Engineer: The target is a KTSC domain-containing protein from Ferrovibrio: MALTKLVMNPVKSSNLSAVGYDPESKTMRVEFNGGARHDYSGITPEQFTDFMSAESKGKHFHKNFRSRSSKPVRDTD

The starting antibody Fv, numbered sequentially along each chain, is: VH: EVQLVESGGGLVQPGGSLRLSCAASGYTFSSYTIHWVRQAPGKGLEWIGGIRPSSGNTIFSPKFKGRFTISADTSKNTAYLQMNSLRAEDTAVYYCARVDDELSIDYWGQGTLVTVSS VL: DIQMTQSPSSLSASVGDRVTITCRASSSVYQSVFHWYQQKPGKAPKLLIYSTSKLQSGVPSRFSGSRSGTDFTLTISSLQPEDFATYYCQQVNVVPIMWTFGQGTKVEIK

Folding the sequences together gives this model.
Amino acid sequence: MALTKLVMNPVKSSNLSAVGYDPESKTMRVEFNGGARHDYSGITPEQFTDFMSAESKGKHFHKNFRSRSSKPVRDTD
Amino acid sequence: EVQLVESGGGLVQPGGSLRLSCAASGYTFSSYTIHWVRQAPGKGLEWIGGIRPSSGNTIFSPKFKGRFTISADTSKNTAYLQMNSLRAEDTAVYYCARVDDELSIDYWGQGTLVTVSS
Amino acid sequence: DIQMTQSPSSLSASVGDRVTITCRASSSVYQSVFHWYQQKPGKAPKLLIYSTSKLQSGVPSRFSGSRSGTDFTLTISSLQPEDFATYYCQQVNVVPIMWTFGQGTKVEIK
């Protein structure tokens, strides 16, 4: 599946609106409140599952992923 | 060498409870999740749930949520499956399983048999 | 509900034959990882293939895995006597979190 067509799943968080994941490329996409999207590489399926099982996804993201390098996702149609 | 050893299986009456143990050795226990998978006699494999020992976070198959709980004791390198309100259809071999960062089960225990019958 | 359809349910083959086992994943599945396991009678399962096509350490190279769309295939290029076993595919969906095994394929050596 191409990364531009990655399925985004809504999440309940004060900072995050949606997340998506591609196991083949190990890429996590995060949509922040306000609509900006960033891609995080090198995310294993286990790390993403741990994130999705967290009680607070915002806190989990801040603790485990926020400091990682990311790539802004450009708008595409 | 990685080893997982289940214990605590046996005969139990319907409606009863049983706690299974999974003693882990040969690796850093807190670095991998431990899951439980069961297999009824002559049947296929069925995922129950898992735990990350370092955080205590659990995930469950919707089928088992509420009746079964999973815990871990990092000081003993042991995971537990607490089964309540057991029914005849819970009769199975119960395996503990180490799950890696690809979400594959790279090591299995030998299994412990739970028989639920009146 | 996420379902795996594994086929055939059983097969009988001779030593040296090429054996193919297929699992079809539900078309509703995204964010999934796919594995294959071998189980011999009276034993726990053993990982063969992880992440669709990657060979687990210690597994003979006659085993391989592949994918075409939602169809996942385990191939044994030249069946050996020790390959008598039941084989299970597994789909691990990460959103929603759901772990599903195929129903198994029993391989009997003629």
């Amino acid at each position: 599946m191409a990364l531009t067509k990655l399925v985004m799943n809504p999440v309940k968080s004060s900072n995050l609106s949606a997340v998506g994941y591609d196991p083949e490329s190990k890429t996590m996409r995060v949509e922040f409140n306000g609509g900006a999207r960033h891609d995080y590489s090198g995310i294993t399926p286990e790390q993403f599952t741990d994130f999705m099982s967290a009680e607070s996804k915002g806190k989990h993201f801040h603790k485990n992923f926020r400091s990682r390098s990311s790539k802004p996702v450009r708008d595409t149609d | 060498e990685v080893q997982l050893v289940e214990s605590g299986g046996g005969l139990v009456q319907p409606g009863g409870s049983l706690r299974l143990s999974c003693a882990a050795s040969g690796y850093t226990f807190s670095s991998y999740t431990i899951h439980w998978v069961r297999q009824a006699p002559g049947k296929g494999l069925e995922w129950i749930g898992g735990i990350r020992p370092s955080s205590g976070n659990t995930i469950f198959s919707p089928k088992f949520k509420g009746r079964f709980t999973i815990s871990a004791d990092t000081s003993k390198n042991t995971a537990y499956l607490q089964m309540n309100s057991l029914r005849a259809e819970d009769t199975a071999v119960y395996y503990c399983a180490r799950v890696d960062d690809e979400l594959s089960i790279d090591y299995w225990g030998q299994g412990t048999l739970v028989t639920v019958s009146s | 509900d996420i379902q795996m359809t594994q086929s055939p349910s059983s097969l009988s083959a001779s030593v040296g034959d090429r054996v193919t086992i297929t699992c079809r994943a539900s078309s509703s599945v995204y964010q999934s990882v796919f594995h294959w396991y071998q189980q011999k009678p009276g034993k726990a399962p053993k990982l063969l293939i992880y992440s669709t096509s990657k060979l687990q350490s210690g597994v003979p190279s006659r085993f391989s895995g592949s994918r075409s769309g939602t169809d996942f295939t385990l191939t044994i290029s030249s069946l050996q006597p020790e390959d008598f076993a039941t084989y299970y595919c597994q789909q691990v969906n990460v959103v929603p979190i759901m772990w599903t095994f195929g129903q198994g394929t029993k391989v009997e050596i003629k």

Analyst: All structures and binding effects here are predicted; none are measured.

Engineer: The first mutant combines heavy E102→A and light V92→I. E102 forms a salt bridge with target K26, while V92 has no steady contact. Does it gain or lose predicted affinity?

Analyst: Neither, by prediction, so the starting design remains the template. A102 only grazes target P45, I92 stays uninvolved, and light Q31 picks up target V7. The salt bridge seems dispensable.

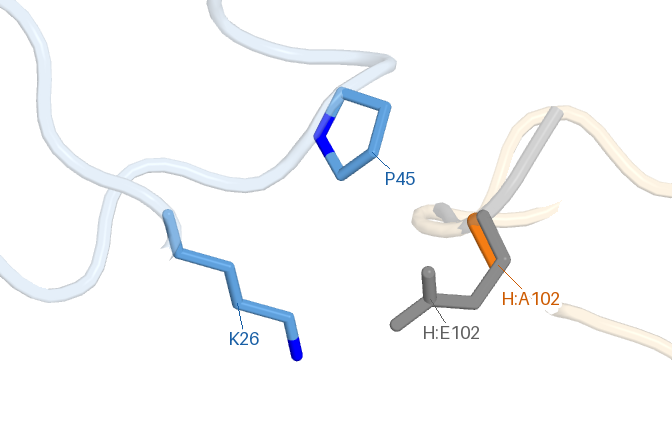
Heavy E102→A near target K26 and P45, with the old side chain gray, the new one orange and target residues blue. In every panel, a dashed line is a polar contact in that particular model; the text goes by what most predictions agree on, which may be fewer bonds.

Engineer: Heavy L103→D and light I97→W replace residues resting on a target helix, L103 on P45 and E46, I97 on T49. Is weaker binding predicted?

Analyst: Yes, it is predicted to be far weaker, with no reliable pose. Aspartate would put negative charge beside target E46, and tryptophan may crowd the helix. Either could be responsible.

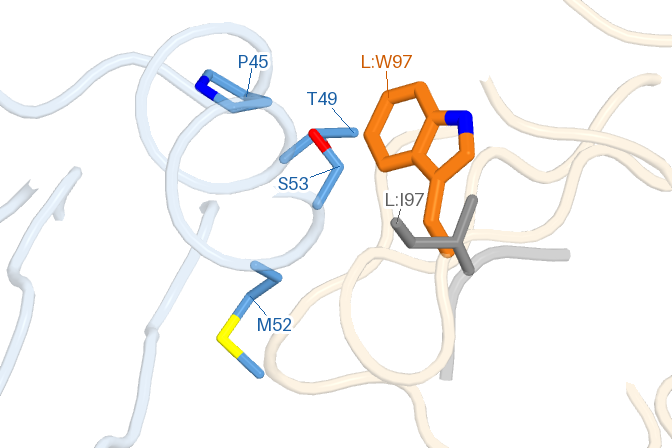
Light I97→W overlaid on the template's pose, with target P45, T49, M52 and S53.

Engineer: Take heavy D100→Q with light V95→Y. D100 brushes target E46, and V95 packs against target N9, F48 and M52. The consequence?

Analyst: None, as predicted, and the template stays. Both keep the same partners, so that largely hydrophobic patch apparently accepts a ring without rewarding it.

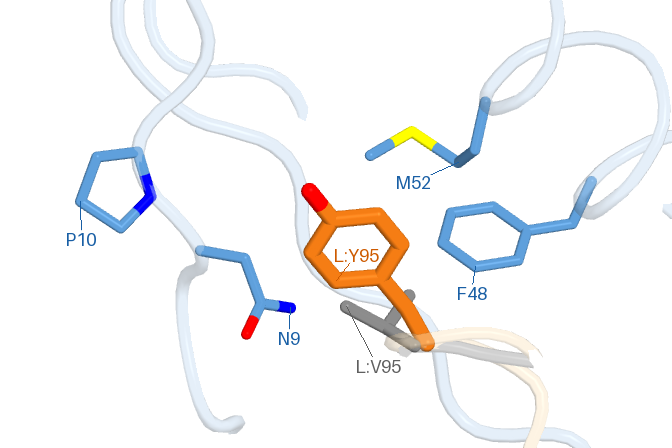
Light V95→Y with target N9, P10, F48 and M52.

Engineer: Light Y30, in CDR-L1, lies against target M1 and V7. Is Y30→N expected to engage the target more strongly?

Analyst: Yes, the prediction is stronger, and this becomes the template. N30 lightly touches target Y21, D22 and P23, while light Q31 takes over V7. A smaller residue may let the loop settle more comfortably.

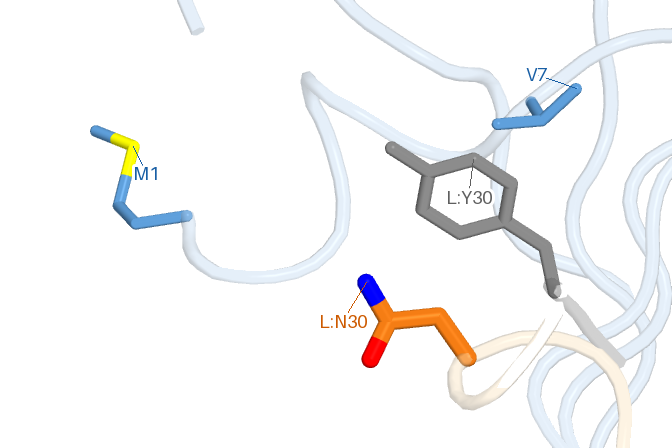
Light Y30→N with target M1 and V7.

Engineer: Light V33 sits against target P23 and P45. How does V33→L bind compared with the template?

Analyst: Far more weakly in the prediction, which yields no trustworthy pose. The longer side chain may not fit in this template, though no contacts are available to confirm that.

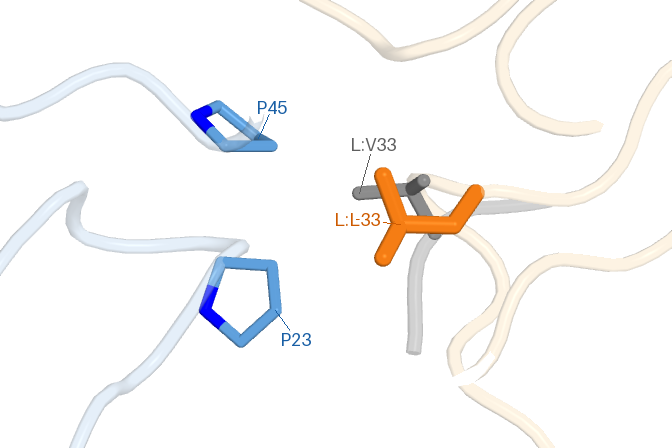
Light V33→L with target P23 and P45.

Engineer: Heavy T33 grazes target E46, and heavy R52 forms salt bridges with target E46 and D50. Does T33→S with R52→Y favour or disfavour binding?

Analyst: It is predicted to favour binding, and both carry forward. S33 hydrogen-bonds to E46. Y52 lies along target E46, T49 and D50, hydrogen-bonding to T49. Heavy S55 and N57 gain hydrogen bonds to D50, though light Q31 and V33 lose packing. This neutral network may suit the helix better than exposed salt bridges, but neither change can take sole credit.

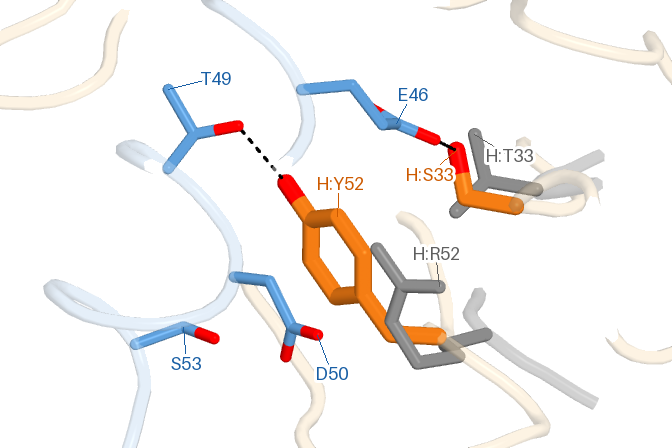
Heavy R52→Y and T33→S with target E46, T49, D50 and S53.

Engineer: Heavy Y52→R alters that ring on the helix, and light I97→P alters a contact with target T49 and M52. Is predicted affinity gained or lost?

Analyst: Predicted affinity falls. The salt bridges return, but P97 has no steady contact, heavy S33 loses its backbone hydrogen bond to target E46, and heavy N57 loses its bond to target H60. Charge pairing apparently cannot cover those losses.

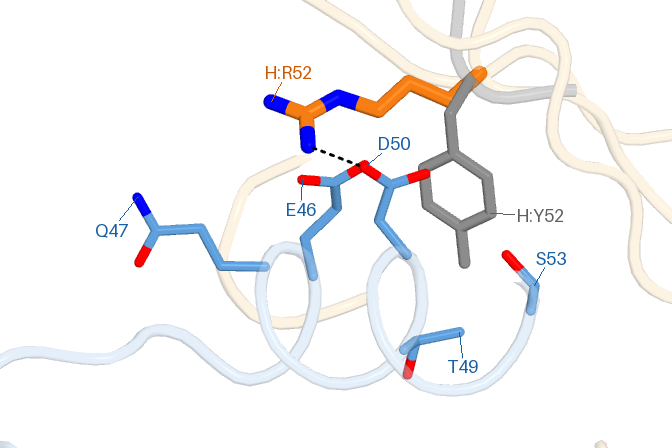
Heavy Y52→R with target E46, Q47, T49, D50 and S53.

Engineer: Light Q31 now hydrogen-bonds to the backbone of target Y21. Would one expect Q31→V to bind less well?

Analyst: Yes, weaker binding is predicted. Valine packs against target Y21 and P23, but its side chain cannot hydrogen-bond, and heavy Y52 also loses its bond to target T49. Those polar links probably outweigh the added packing.

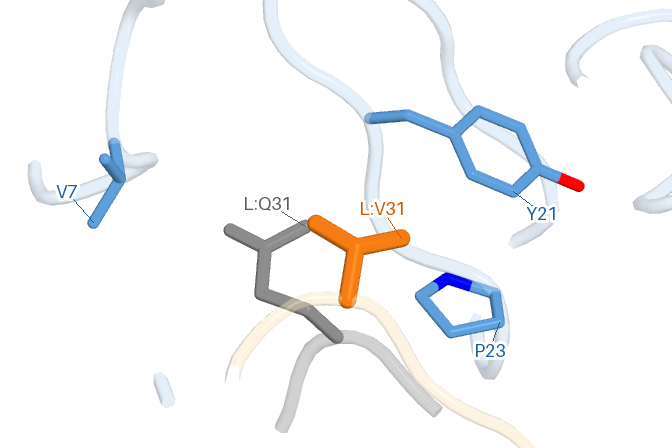
Light Q31→V with target V7, Y21 and P23.

Engineer: Consider heavy Y52→D, at the residue covering target E46, T49 and D50, with heavy V99→T, at one skimming E46. In a word?

Analyst: Decline, and a large one by prediction. D52 sits close to the negative charges of E46 and D50, T99 loses contact, and heavy S33 and N57 lose hydrogen bonds. Repulsion is the likeliest cause.

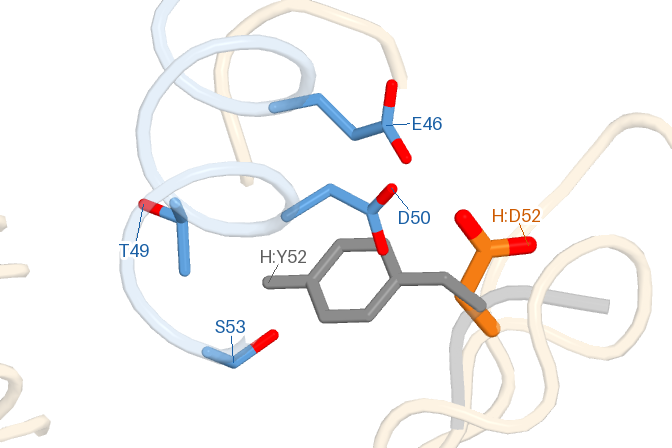
Heavy Y52→D with target E46, T49, D50 and S53.

Engineer: In CDR-H3, heavy D100 brushes target E46 and heavy E102 pairs with target K26. Will D100→N with E102→M strengthen the modelled engagement?

Analyst: Yes, in the prediction, making this the template. N100 still only brushes E46, while M102 packs against K26 and target P45. Light Q31 gains a backbone hydrogen bond to target E24. Methionine's nonpolar reach may help, as may shedding negative charge near an acidic surface, although the earlier mutants removing either charge made no difference.

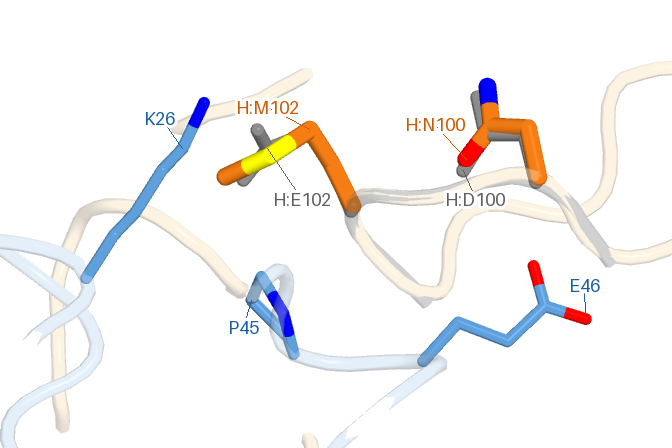
Heavy E102→M and D100→N with target K26, P45 and E46.

Engineer: Heavy Y52 spans target E46, T49 and D50, and heavy I59 rests on target S53. How does Y52→A with I59→L compare?

Analyst: It is predicted to bind far more weakly, without a dependable pose. Alanine offers neither the ring's surface nor its hydroxyl, a plausible cause, though L59 may contribute.

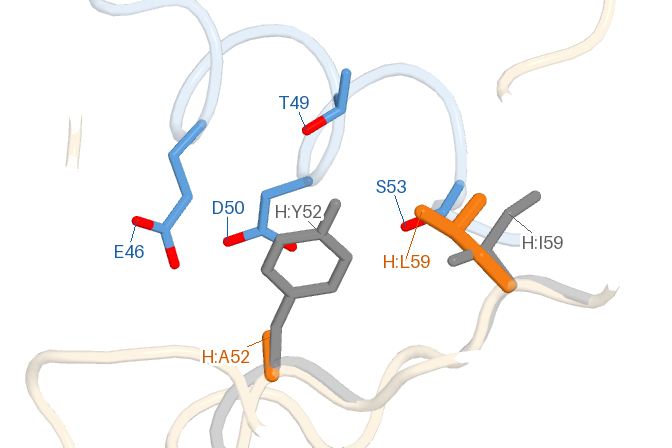
Heavy Y52→A and I59→L overlaid on the template's pose, with target E46, T49, D50 and S53.

Engineer: What about heavy I59→V with light V33→L? I59 contacts target S53, and V33 now contacts target P45. Favourable or not?

Analyst: Favourable, by prediction, and both join the template. L33 reaches target P23 as well as P45, while V59 scarcely meets S53. Some contacts go, including heavy M102 with target K26 and light Q31 with target E24. Leucine fared badly earlier, so its fit probably depends on the intervening changes or on V59.

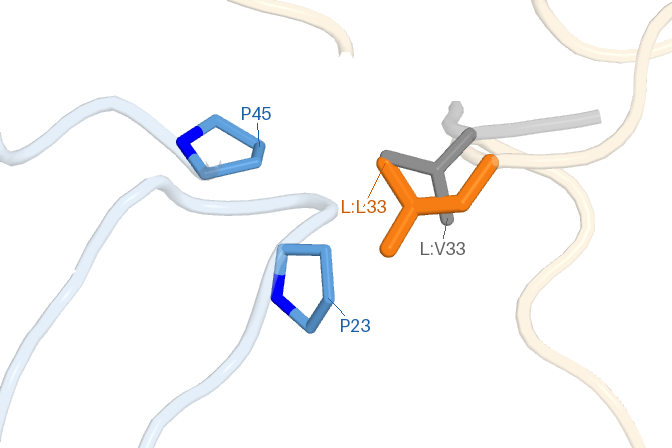
Light V33→L with target P23 and P45.

Engineer: Heavy T58 skims target S53, and light S32 hydrogen-bonds to target E24. Does T58→I with S32→N gain or lose computed affinity?

Analyst: It loses predicted affinity. I58 has no steady partner, and N32 instead packs against S53 and bonds to its backbone. That distant partner suggests the binder has shifted to a less favourable placement.

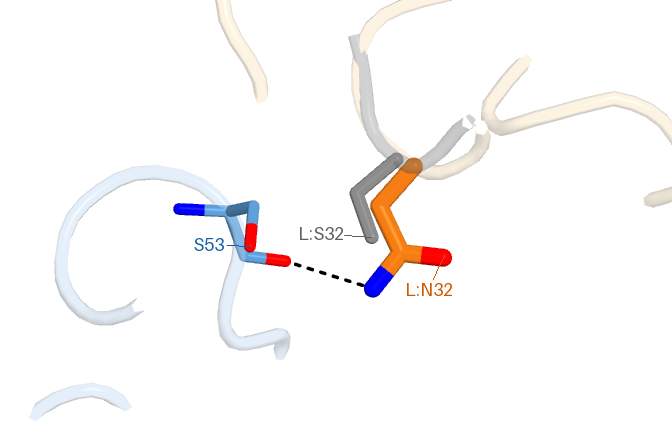
Light S32→N with target S53, the old binder overlaid on the new pose.

Engineer: Heavy S55 hydrogen-bonds to target D50. Heavy D101 packs against target T44 and bonds backbone to backbone with target E46. Is weaker binding predicted for S55→G with D101→G?

Analyst: Yes, much weaker binding is predicted, in a different pose. G55 grazes target R37, and G101's backbone bonds to target K57. Glycines remove side chains and add flexibility, which could unseat both loops.

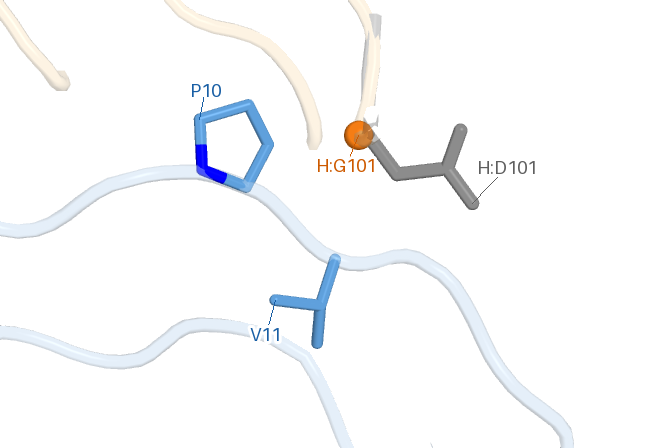
Heavy D101→G with target P10 and V11, the old binder overlaid on the new pose.

Engineer: Light L33 touches target P23 and P45. A verdict on L33→Y?

Analyst: Decline, predicted to be steep. Tyrosine keeps both prolines, but heavy Y52 and D101 lose contacts with target E46, and heavy M102 leaves P45. The bulky ring probably levers the heavy chain away.

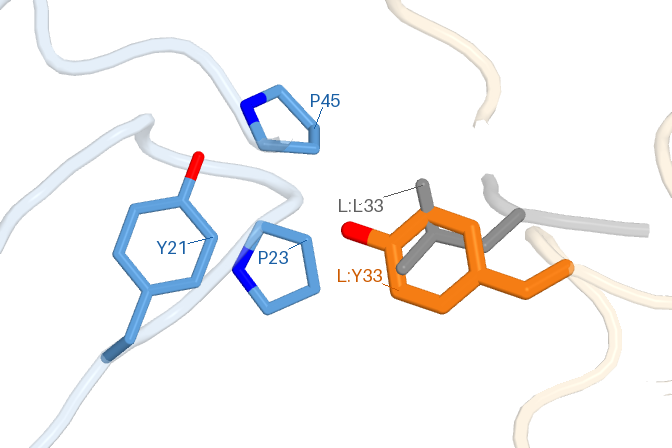
Light L33→Y with target Y21, P23 and P45.

Engineer: Is light L33→I, against those same prolines, expected to engage more strongly alongside heavy V99→S, which borders target E46?

Analyst: No, about as strongly in the prediction, so the template stays. Both keep their partners. Heavy M102 regains target K26, while light N30, S32 and V95 lose contacts. A similarly sized aliphatic residue seems adequate here.

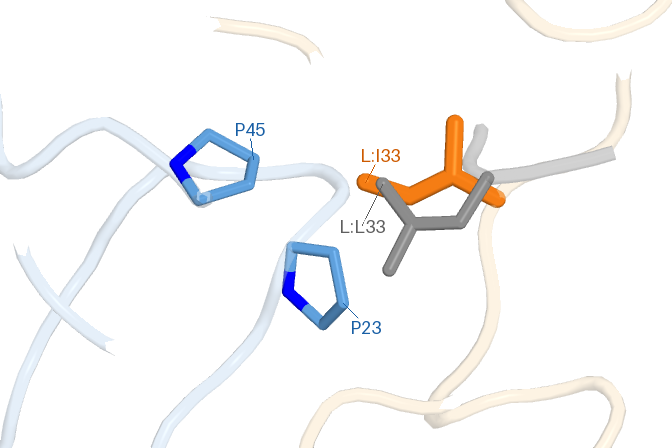
Light L33→I with target P23 and P45.

Engineer: Heavy S55 bonds to target D50, and light I97 lies against target T49 and M52. How does S55→T with I97→R bind?

Analyst: Far more weakly, as modelled, and in another pose. T55 bonds to target E46 instead, and R97 finds no steady partner. Charge may suit that nonpolar contact poorly, or threonine's methyl may disturb CDR-H2.

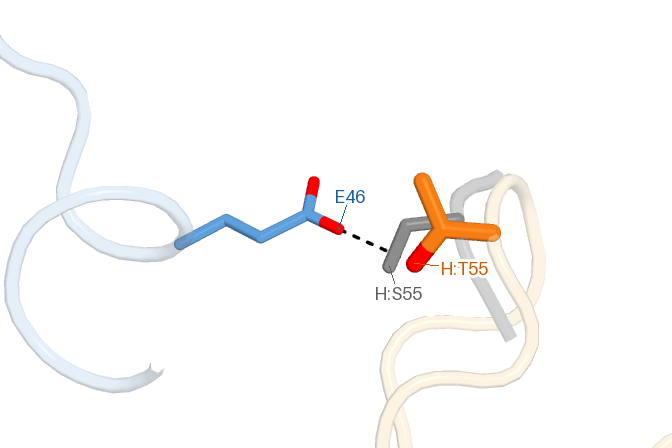
Heavy S55→T with target E46, the old binder overlaid on the new pose.

Engineer: Heavy L103 packs against target P45 and E46. Does L103→W favour or disfavour binding?

Analyst: It strongly disfavours predicted binding, leaving no credible pose. Tryptophan is probably too large for the space at the start of the helix.

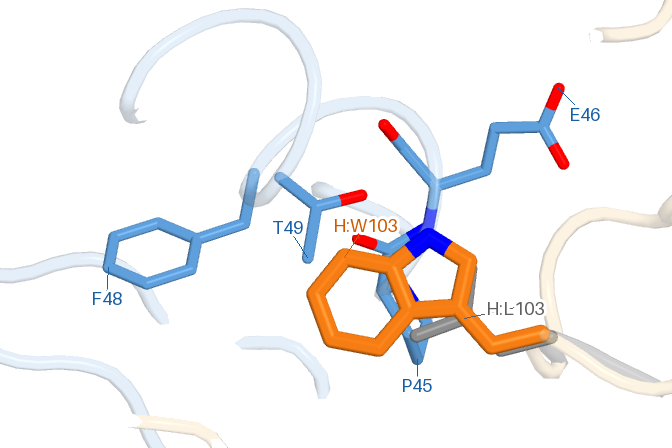
Heavy L103→W overlaid on the template's pose, with target P45, E46, F48 and T49.

Engineer: Which design comes out best?

Analyst: The template carrying heavy T33→S, R52→Y, I59→V, D100→N and E102→M, plus light Y30→N and V33→L. It is predicted to bind far better than the start, with a confidently modelled interface: VH: EVQLVESGGGLVQPGGSLRLSCAASGYTFSSYSIHWVRQAPGKGLEWIGGIYPSSGNTVFSPKFKGRFTISADTSKNTAYLQMNSLRAEDTAVYYCARVNDMLSIDYWGQGTLVTVSS VL: DIQMTQSPSSLSASVGDRVTITCRASSSVNQSLFHWYQQKPGKAPKLLIYSTSKLQSGVPSRFSGSRSGTDFTLTISSLQPEDFATYYCQQVNVVPIMWTFGQGTKVEIK

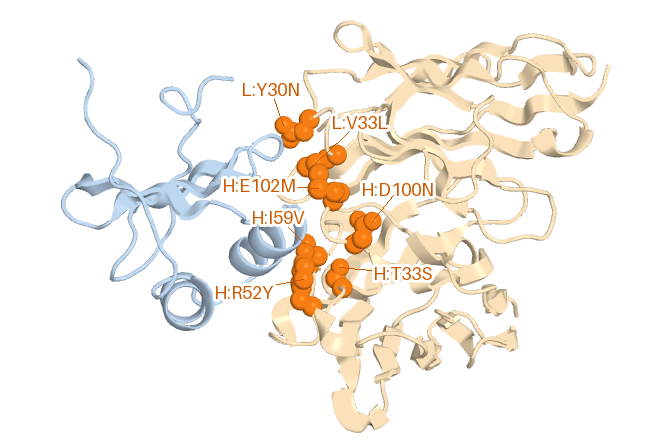
The final complex, target pale blue and binder pale orange, with changed side chains as orange spheres.

Engineer: What does this target want from a binder?

Analyst: The predictions favour covering its helix from P45 to S53. Target E46, T49 and D50 suit tyrosine at heavy 52, surrounded by small hydrogen-bonding residues: heavy S33, S55 and N57. Heavy D101 adds a backbone link to E46.

Target P45 suits medium nonpolar side chains at heavy 102 and 103 and light 33, while light V94, V95 and I97 cover target F48, T49 and M52. Near target Y21 to E24, polar light N30, Q31 and S32 are favoured.

The predictions argue against large rings at light 33 or heavy 103. Less certainly, because the changes come in pairs, they argue against new acids facing E46 and D50, glycines at heavy 55 and 101, and replacing light I97. Salt bridges appear optional, and a side chain's fit can depend on the rest of the binder.